Researcher: The target is a winged helix-turn-helix transcriptional regulator from a Candidatus Bathyarchaeota archaeon: MLSRLLNQQDPGPAYWRSMFIRIASSKLTPTQKLILAEARECEGTGLTLTGLAKRIAGRYNMPLSTVKWNLRKLRELGLITGGNRRERRPYMLTAAGRELANALPRYHLHTTDQGMANKK

The starting nanobody, numbered sequentially, is: QVQLQESGGGLVQAGGSLRLSCAASGRTSSINAVGWFRKAPGKEREFVAAIILSDGITYYADSVKGRFAFSRDNAKNTVYLQMNSLKPEDTAVYYCVAYSVFISSSGRLTARFYWGQGTQVTVSS

Backbone model:
């Protein structure tokens, strides 16, 4: 799954997946991390990318254009797919996007999990 | 773009120690992690250890935990693998590997591996 983002000849076992996740998350802006985490939370609810953008803009009192721009960047990065406006498809996270989003929310972006999540 | 030079291999008695070095040159600022793989005769290439350069987080294969340890000299762009309590099973060619995660010209999040030529480690019983 992550191998589609990796340049071929992945030598890898699970160690490279963990390293990819840590390094890749450092390449995202705080805004992109917030948007990716929200995309993960809303995945499977039938939203298009435009619907997701409106939800995030409203929830966080952000300009819609800012959210749309960052969603486009996350798609270019290969973390989000689907949501084609012409076909009105729901968006989806890629496997890499899902993995990265699942690693983000513990300490950096949200306090929705209790602070004990890191002990588990 | 990135070239890796390993050194420090050789012949050692079981229970002994060696220190491997991996010196990087070229576009070294693009490197996010450095690690080691090994290939023994008749075996698949296996992961040994790696370090993420930005935060120093390390990963070790279970077979080497507690015996192998990283250190680094940032001024020389060099990473060291201290190998202690060596066993005949550690006999292999050890390859330094550099790992870069970047955004390609097409805008995709991409990773690339750079491999050294390998250095022989032989542990006699």
């Amino acid at each position: 799954m992550l191998s589609r983002l990796l340049n071929q000849q992945d030598p890898g076992p699970a160690y490279w997946r963990s390293m990819f996740i840590r390094i890749a998350s450092s390449k995202l802006t705080p805004t992109q991390k917030l948007i990716l985490a929200e995309a993960r939370e809303c995945e499977g609810t039938g939203l298009t990318l435009t619907g997701l953008a409106k939800r995030i803009a409203g929830r966080y009192n952000m300009p819609l254009s800012t959210v749309k721009w960052n969603l486009r960047k996350l798609r270019e990065l290969g973390l989000i797919t689907g949501g084609n406006r012409r076909e009105r498809r729901p968006y989806m996270l890629t496997a890499a996007g899902r993995e990265l989003a699942n690693a983000l929310p513990r300490y950096h972006l949200h306090t929705t999990d209790q602070g004990m999540a890191n002990k588990k | 773009q990135v070239q890796l030079q390993e050194s420090g291999g050789g012949l050692v008695q079981a229970g002994g120690s060696l220190r491997l070095s991996c010196a990087a040159s070229g576009r070294t600022s693009s490197i996010n992690a450095v690690g080691w793989f090994r290939k023994a005769p008749g075996k698949e290439r296996e992961f040994v250890a790696a370090i993420i350069l930005s935060d120093g987080i390390t990963y070790y294969a279970d077979s080497v935990k507690g015996r192998f340890a990283f250190s680094r000299d940032n001024a020389k762009n060099t990473v060291y693998l201290q190998m202690n309590s060596l066993k005949p099973e550690d006999t292999a060619v050890y390859y330094c590997v550099a790992y870069s995660v970047f955004i390609s010209s097409s805008g995709r999040l991409t990773a690339r591996f750079y491999w050294g030529q390998g250095t022989q480690v032989t542990v006699s019983s």

Modeller: All structures and binding outcomes here are computed predictions, not measurements.

Researcher: What does p.Ile57Leu do? The binder's Ile57, in CDR2, rests against target Arg22.

Modeller: Computed binding is essentially unchanged, so the start remains the reference. Leucine also meets Arg22, and either isomer probably covers its aliphatic stem adequately.

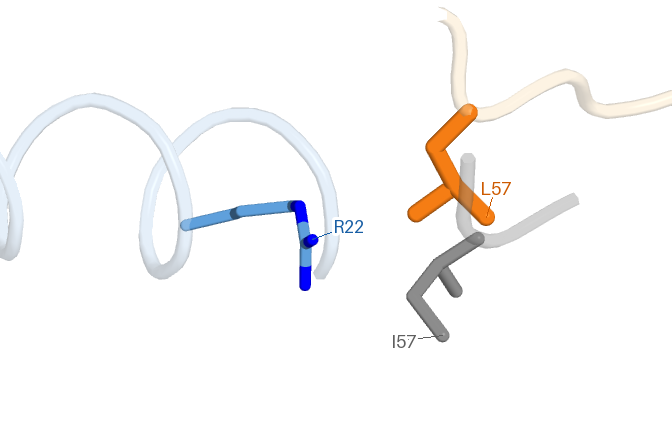
p.Ile57Leu beside target Arg22, with the old side chain gray, the new one orange and target residues blue. Here and below, any dashes link polar atoms that lie close in one sampled model; only those that persist from model to model count as bonds in the text.

Researcher: And p.Gly107Pro? This CDR3 glycine shares a backbone hydrogen bond with target Leu77.

Modeller: Computed binding goes down, so glycine stays. Proline only grazes target Gly78. Both binder positions 107 and 109 lose their backbone bonds to Leu77, while binder Tyr99 and Ala111 leave target Leu6. Proline is rigid and lacks an amide hydrogen, which likely disrupts the backbone pairing.

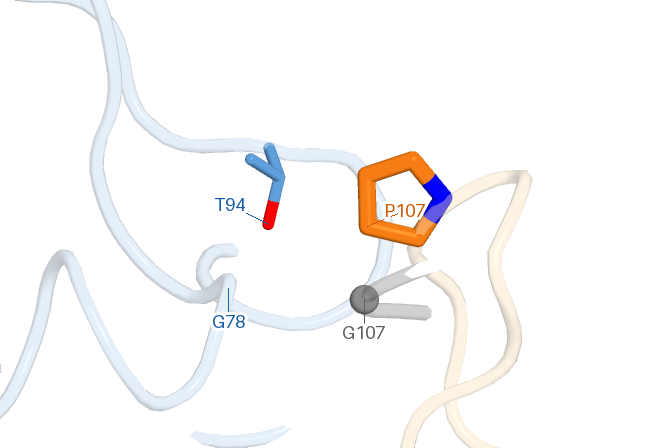
p.Gly107Pro near target Gly78 and Thr94, with the old binder overlaid on the new pose.

Researcher: What about p.Arg112Glu, where CDR3 brushes target Asn7?

Modeller: Predicted binding holds about level, and the swap is dropped. Glutamate finds no steady partner. Binder Tyr60 gains a backbone hydrogen bond to target Tyr15, while some packing on target Pro11 and Leu6 goes. Charge seems to matter little at this peripheral position.

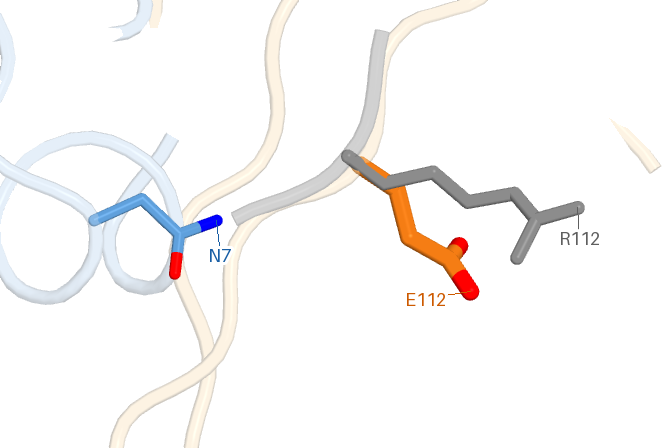
p.Arg112Glu with target Asn7.

Researcher: In CDR3, Tyr99 lies against target Leu6, Trp16, Phe20 and Ile23. How does p.Tyr99Trp fare?

Modeller: It is a poorer predicted binder and is set aside. Tryptophan keeps Trp16 and Ile23 and reaches target Met19, but loses Leu6 and Phe20. The larger ring may fit awkwardly against these helical side chains.

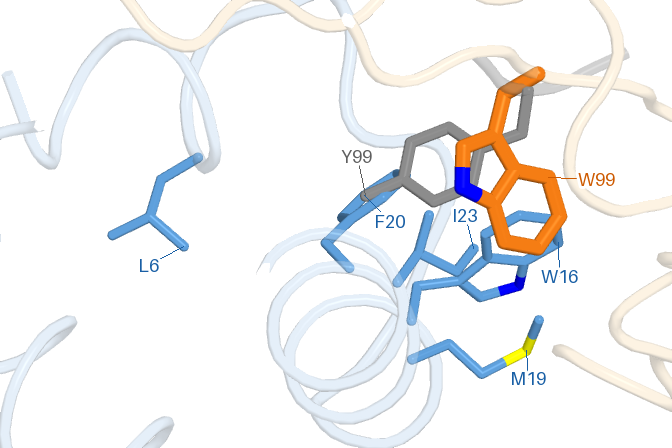
p.Tyr99Trp among target Leu6, Trp16, Met19, Phe20 and Ile23.

Researcher: Nearby, binder Val101 touches target Phe20 and Ile23. What happens with p.Val101Tyr?

Modeller: Computed binding falls sharply, and valine is retained. No reliable binding arrangement emerges, so new contacts cannot be read. Tyrosine is plausibly too large for a hydrophobic spot that valine fills.

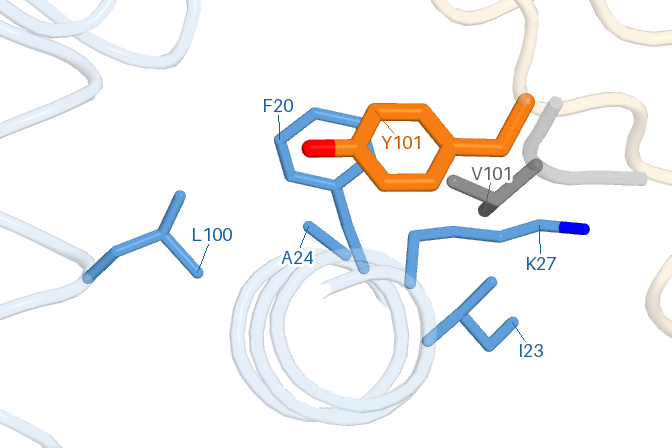
p.Val101Tyr with target Phe20, Ile23, Ala24, Lys27 and Leu100.

Researcher: What of p.Ile52Met, at the CDR2 residue contacting target Met19, Arg22 and Ile23?

Modeller: Computed binding goes up, and this design becomes the reference. Methionine has the same partners, so its flexible, unbranched chain may simply settle among them better. The gain comes even though binder Tyr99 and Ala111 leave target Leu6 and Ala111 loses its backbone bond to target Asn7.

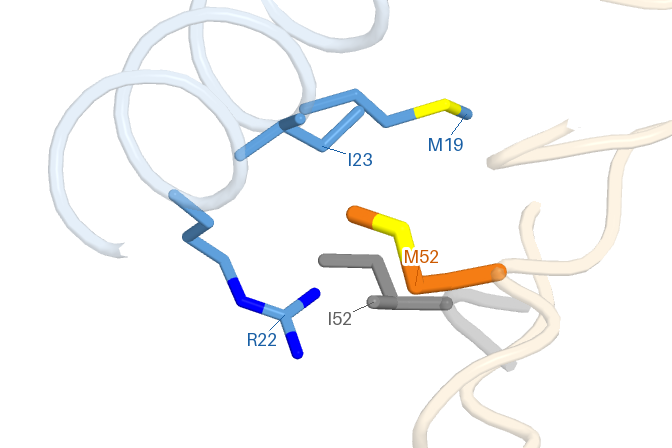
p.Ile52Met against target Met19, Arg22 and Ile23.

Researcher: In this reference, CDR3's Phe113 sits against target Leu5 and Trp16. What does p.Phe113Asn do?

Modeller: It makes little difference to predicted binding, and phenylalanine stays. Asparagine only skims Trp16, and binder Ala111 loses target Phe20. The aromatic ring appears dispensable, though the contacts do not explain why losing that packing costs so little.

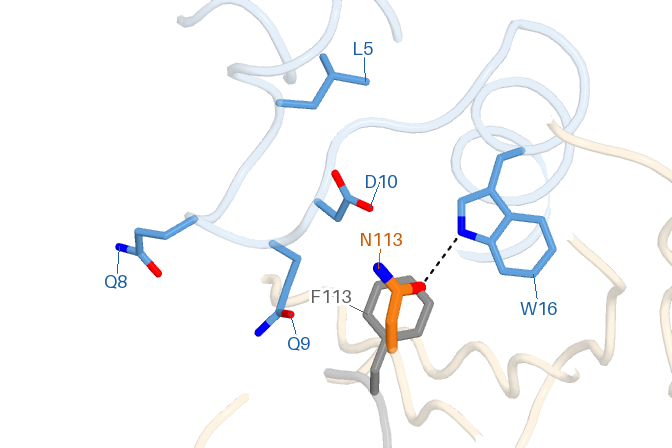
p.Phe113Asn with target Leu5, Gln8, Gln9, Asp10 and Trp16.

Researcher: Binder Tyr99 now touches target Trp16 and Ile23. How about p.Tyr99Leu?

Modeller: That gives a better predicted binder and a new reference, carrying Met52 and Leu99. Leucine contacts only Trp16. Binder Val101 gains target Ala24, while binder Leu109 loses target Phe20. Taken with the tryptophan design, this suggests that less bulk here lets CDR3 seat more comfortably.

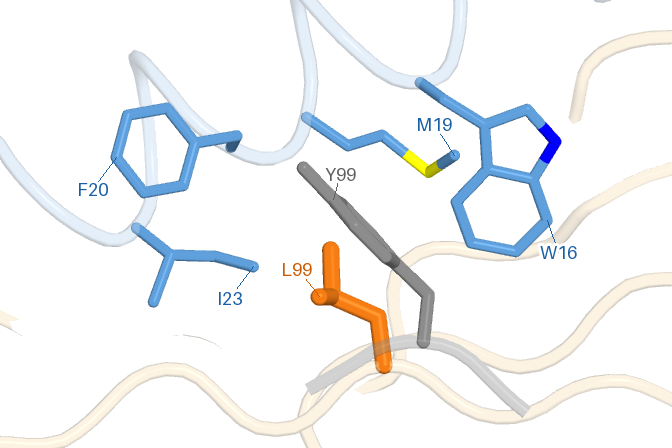
p.Tyr99Leu among target Trp16, Met19, Phe20 and Ile23.

Researcher: In CDR1, Asn32 leans on target Ile23. What comes of p.Asn32Ser?

Modeller: Computed binding goes down, leaving the reference as it is. Serine still touches Ile23, so the contacts offer no explanation. Asparagine's longer amide side chain may cover Ile23 better or support the loop's shape.

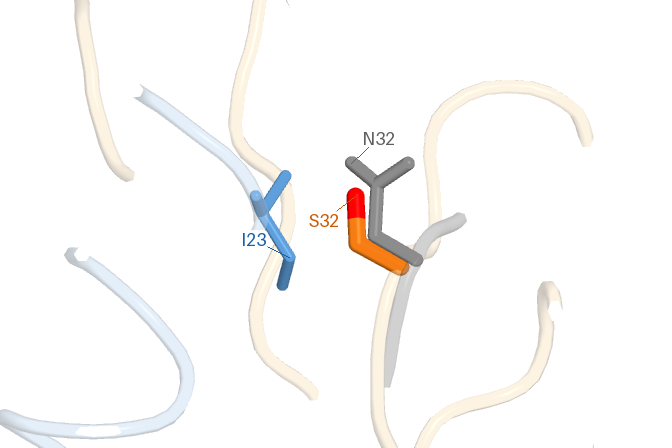
p.Asn32Ser beside target Ile23.

Researcher: And p.Ala33Gly, next door, where the binder's methyl group meets target Met19?

Modeller: The design is a poorer predicted binder, so alanine remains. Glycine has only glancing contact with target Trp16 and Met19, and binder Ala50 loses Met19 too. Removing the methyl probably leaves a gap and loosens the backbone.

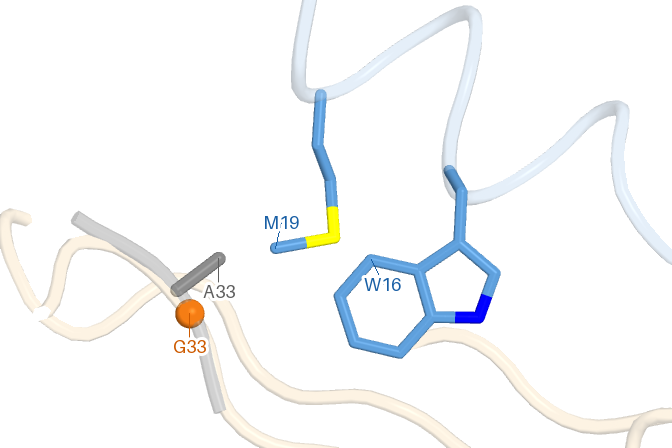
p.Ala33Gly with target Trp16 and Met19.

Researcher: Binder Phe113 still contacts target Leu5 and Trp16. What does p.Phe113Ile bring?

Modeller: Computed binding goes down, and the swap is not kept. Isoleucine holds Leu5 but loses Trp16, as does the binder's framework Phe47. Since asparagine is tolerated, losing the ring is an unlikely explanation by itself. Isoleucine's branching near the backbone may interfere, although the references also differ at position 99.

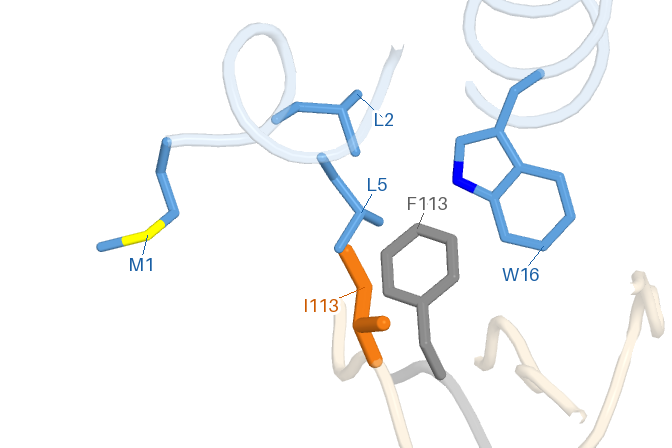
p.Phe113Ile with target Met1, Leu2, Leu5 and Trp16.

Researcher: What about p.Asn32Thr, at the CDR1 contact with target Ile23?

Modeller: Predicted binding drops steeply, so asparagine stays. Threonine still meets Ile23, but binder Gly107 loses its backbone bond to target Leu77. Like serine, it lacks the amide, and its branching may additionally nudge the loops out of place.

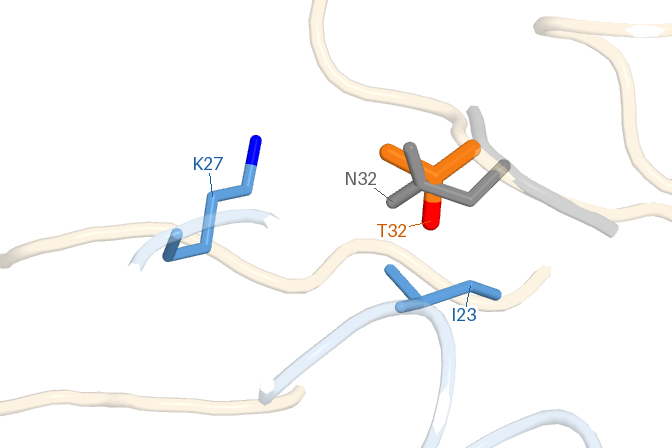
p.Asn32Thr near target Ile23 and Lys27.

Researcher: CDR2's Ala50 nestles against target Trp16 and Met19. How does p.Ala50Ile do?

Modeller: It is a much poorer predicted binder and is discarded. Isoleucine touches the same residues, but binder Ala33 loses Met19. The added bulk likely pushes the target helix away from its neighbours on the binder.

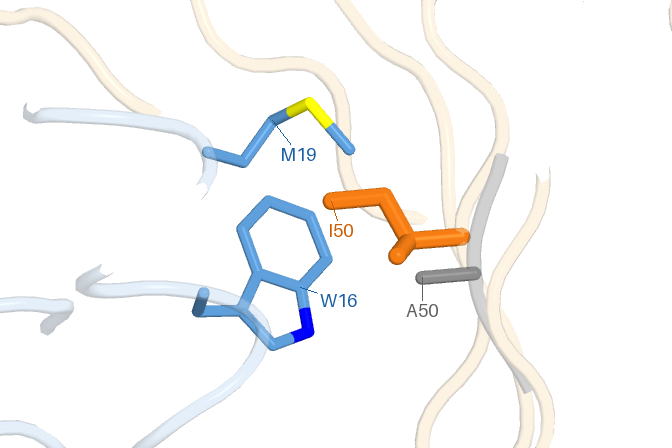
p.Ala50Ile against target Trp16 and Met19.

Researcher: With Met52 and Leu99 present, binder Val101 contacts target Phe20, Ile23 and Ala24. What does p.Val101Tyr do here?

Modeller: Computed binding again goes down heavily, and valine stays. The complex has no dependable predicted arrangement. Shrinking residue 99 apparently does not make room for tyrosine at 101.

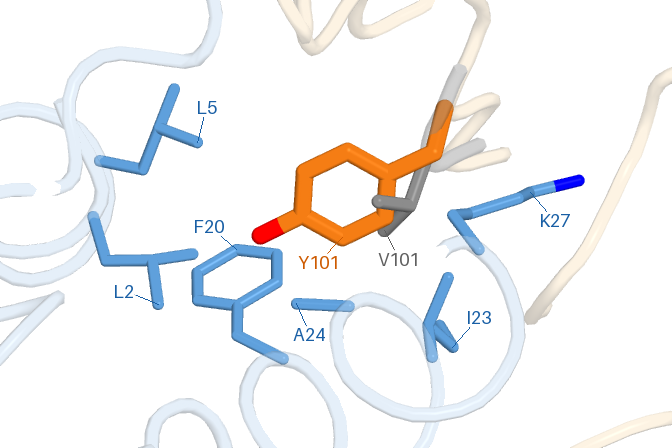
p.Val101Tyr with target Leu2, Leu5, Phe20, Ile23, Ala24 and Lys27.

Researcher: And p.Arg108Ser? This CDR3 arginine lightly touches target Glu76, Leu77 and Gly78.

Modeller: Computed binding goes down, so the reference stands. Serine brushes Glu76 and Leu77. Binder Trp115 gains target Gln9, but binder Gly107 loses its backbone bond to Leu77. Arginine may help position the loop, perhaps through loose attraction to Glu76.

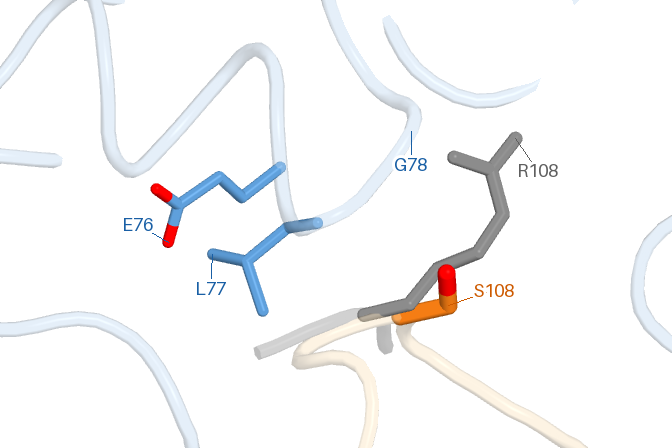
p.Arg108Ser beside target Glu76, Leu77 and Gly78.

Researcher: Which design is best overall?

Modeller: The one combining p.Ile52Met and p.Tyr99Leu, a far better predicted binder than the start, with a confidently modelled interface: QVQLQESGGGLVQAGGSLRLSCAASGRTSSINAVGWFRKAPGKEREFVAAIMLSDGITYYADSVKGRFAFSRDNAKNTVYLQMNSLKPEDTAVYYCVALSVFISSSGRLTARFYWGQGTQVTVSS

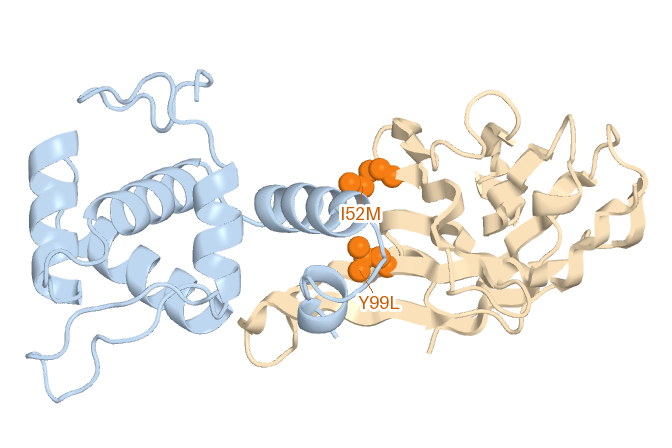
The whole final complex, with the target pale blue, the binder pale orange and side chains differing from the start as orange spheres.

Researcher: What does this target want from a binder?

Modeller: The predictions favor closely fitted hydrophobic packing along the target helix bearing Tyr15, Trp16, Met19, Phe20 and Ile23. On the binder, that means flexible methionine at 52, leucine rather than an aromatic at 99, compact valine at 101, and alanines at 33 and 50. Binder Phe37, Phe47 and Val97 also surround target Trp16, while binder Asp55 forms a salt bridge and Tyr59 a hydrogen bond with target Arg22, though none of these is tested by a swap.

They also favor pairing the backbone of binder Gly107 and Leu109 with target Leu77, and keeping binder Asn32 and Arg108. Binder positions 57 and 112 tolerate the swaps tried, and 113 accepts asparagine but fares worse with isoleucine. The changes to avoid are extra bulk at 50, 99 or 101, glycine at 33, serine or threonine at 32, and proline at 107.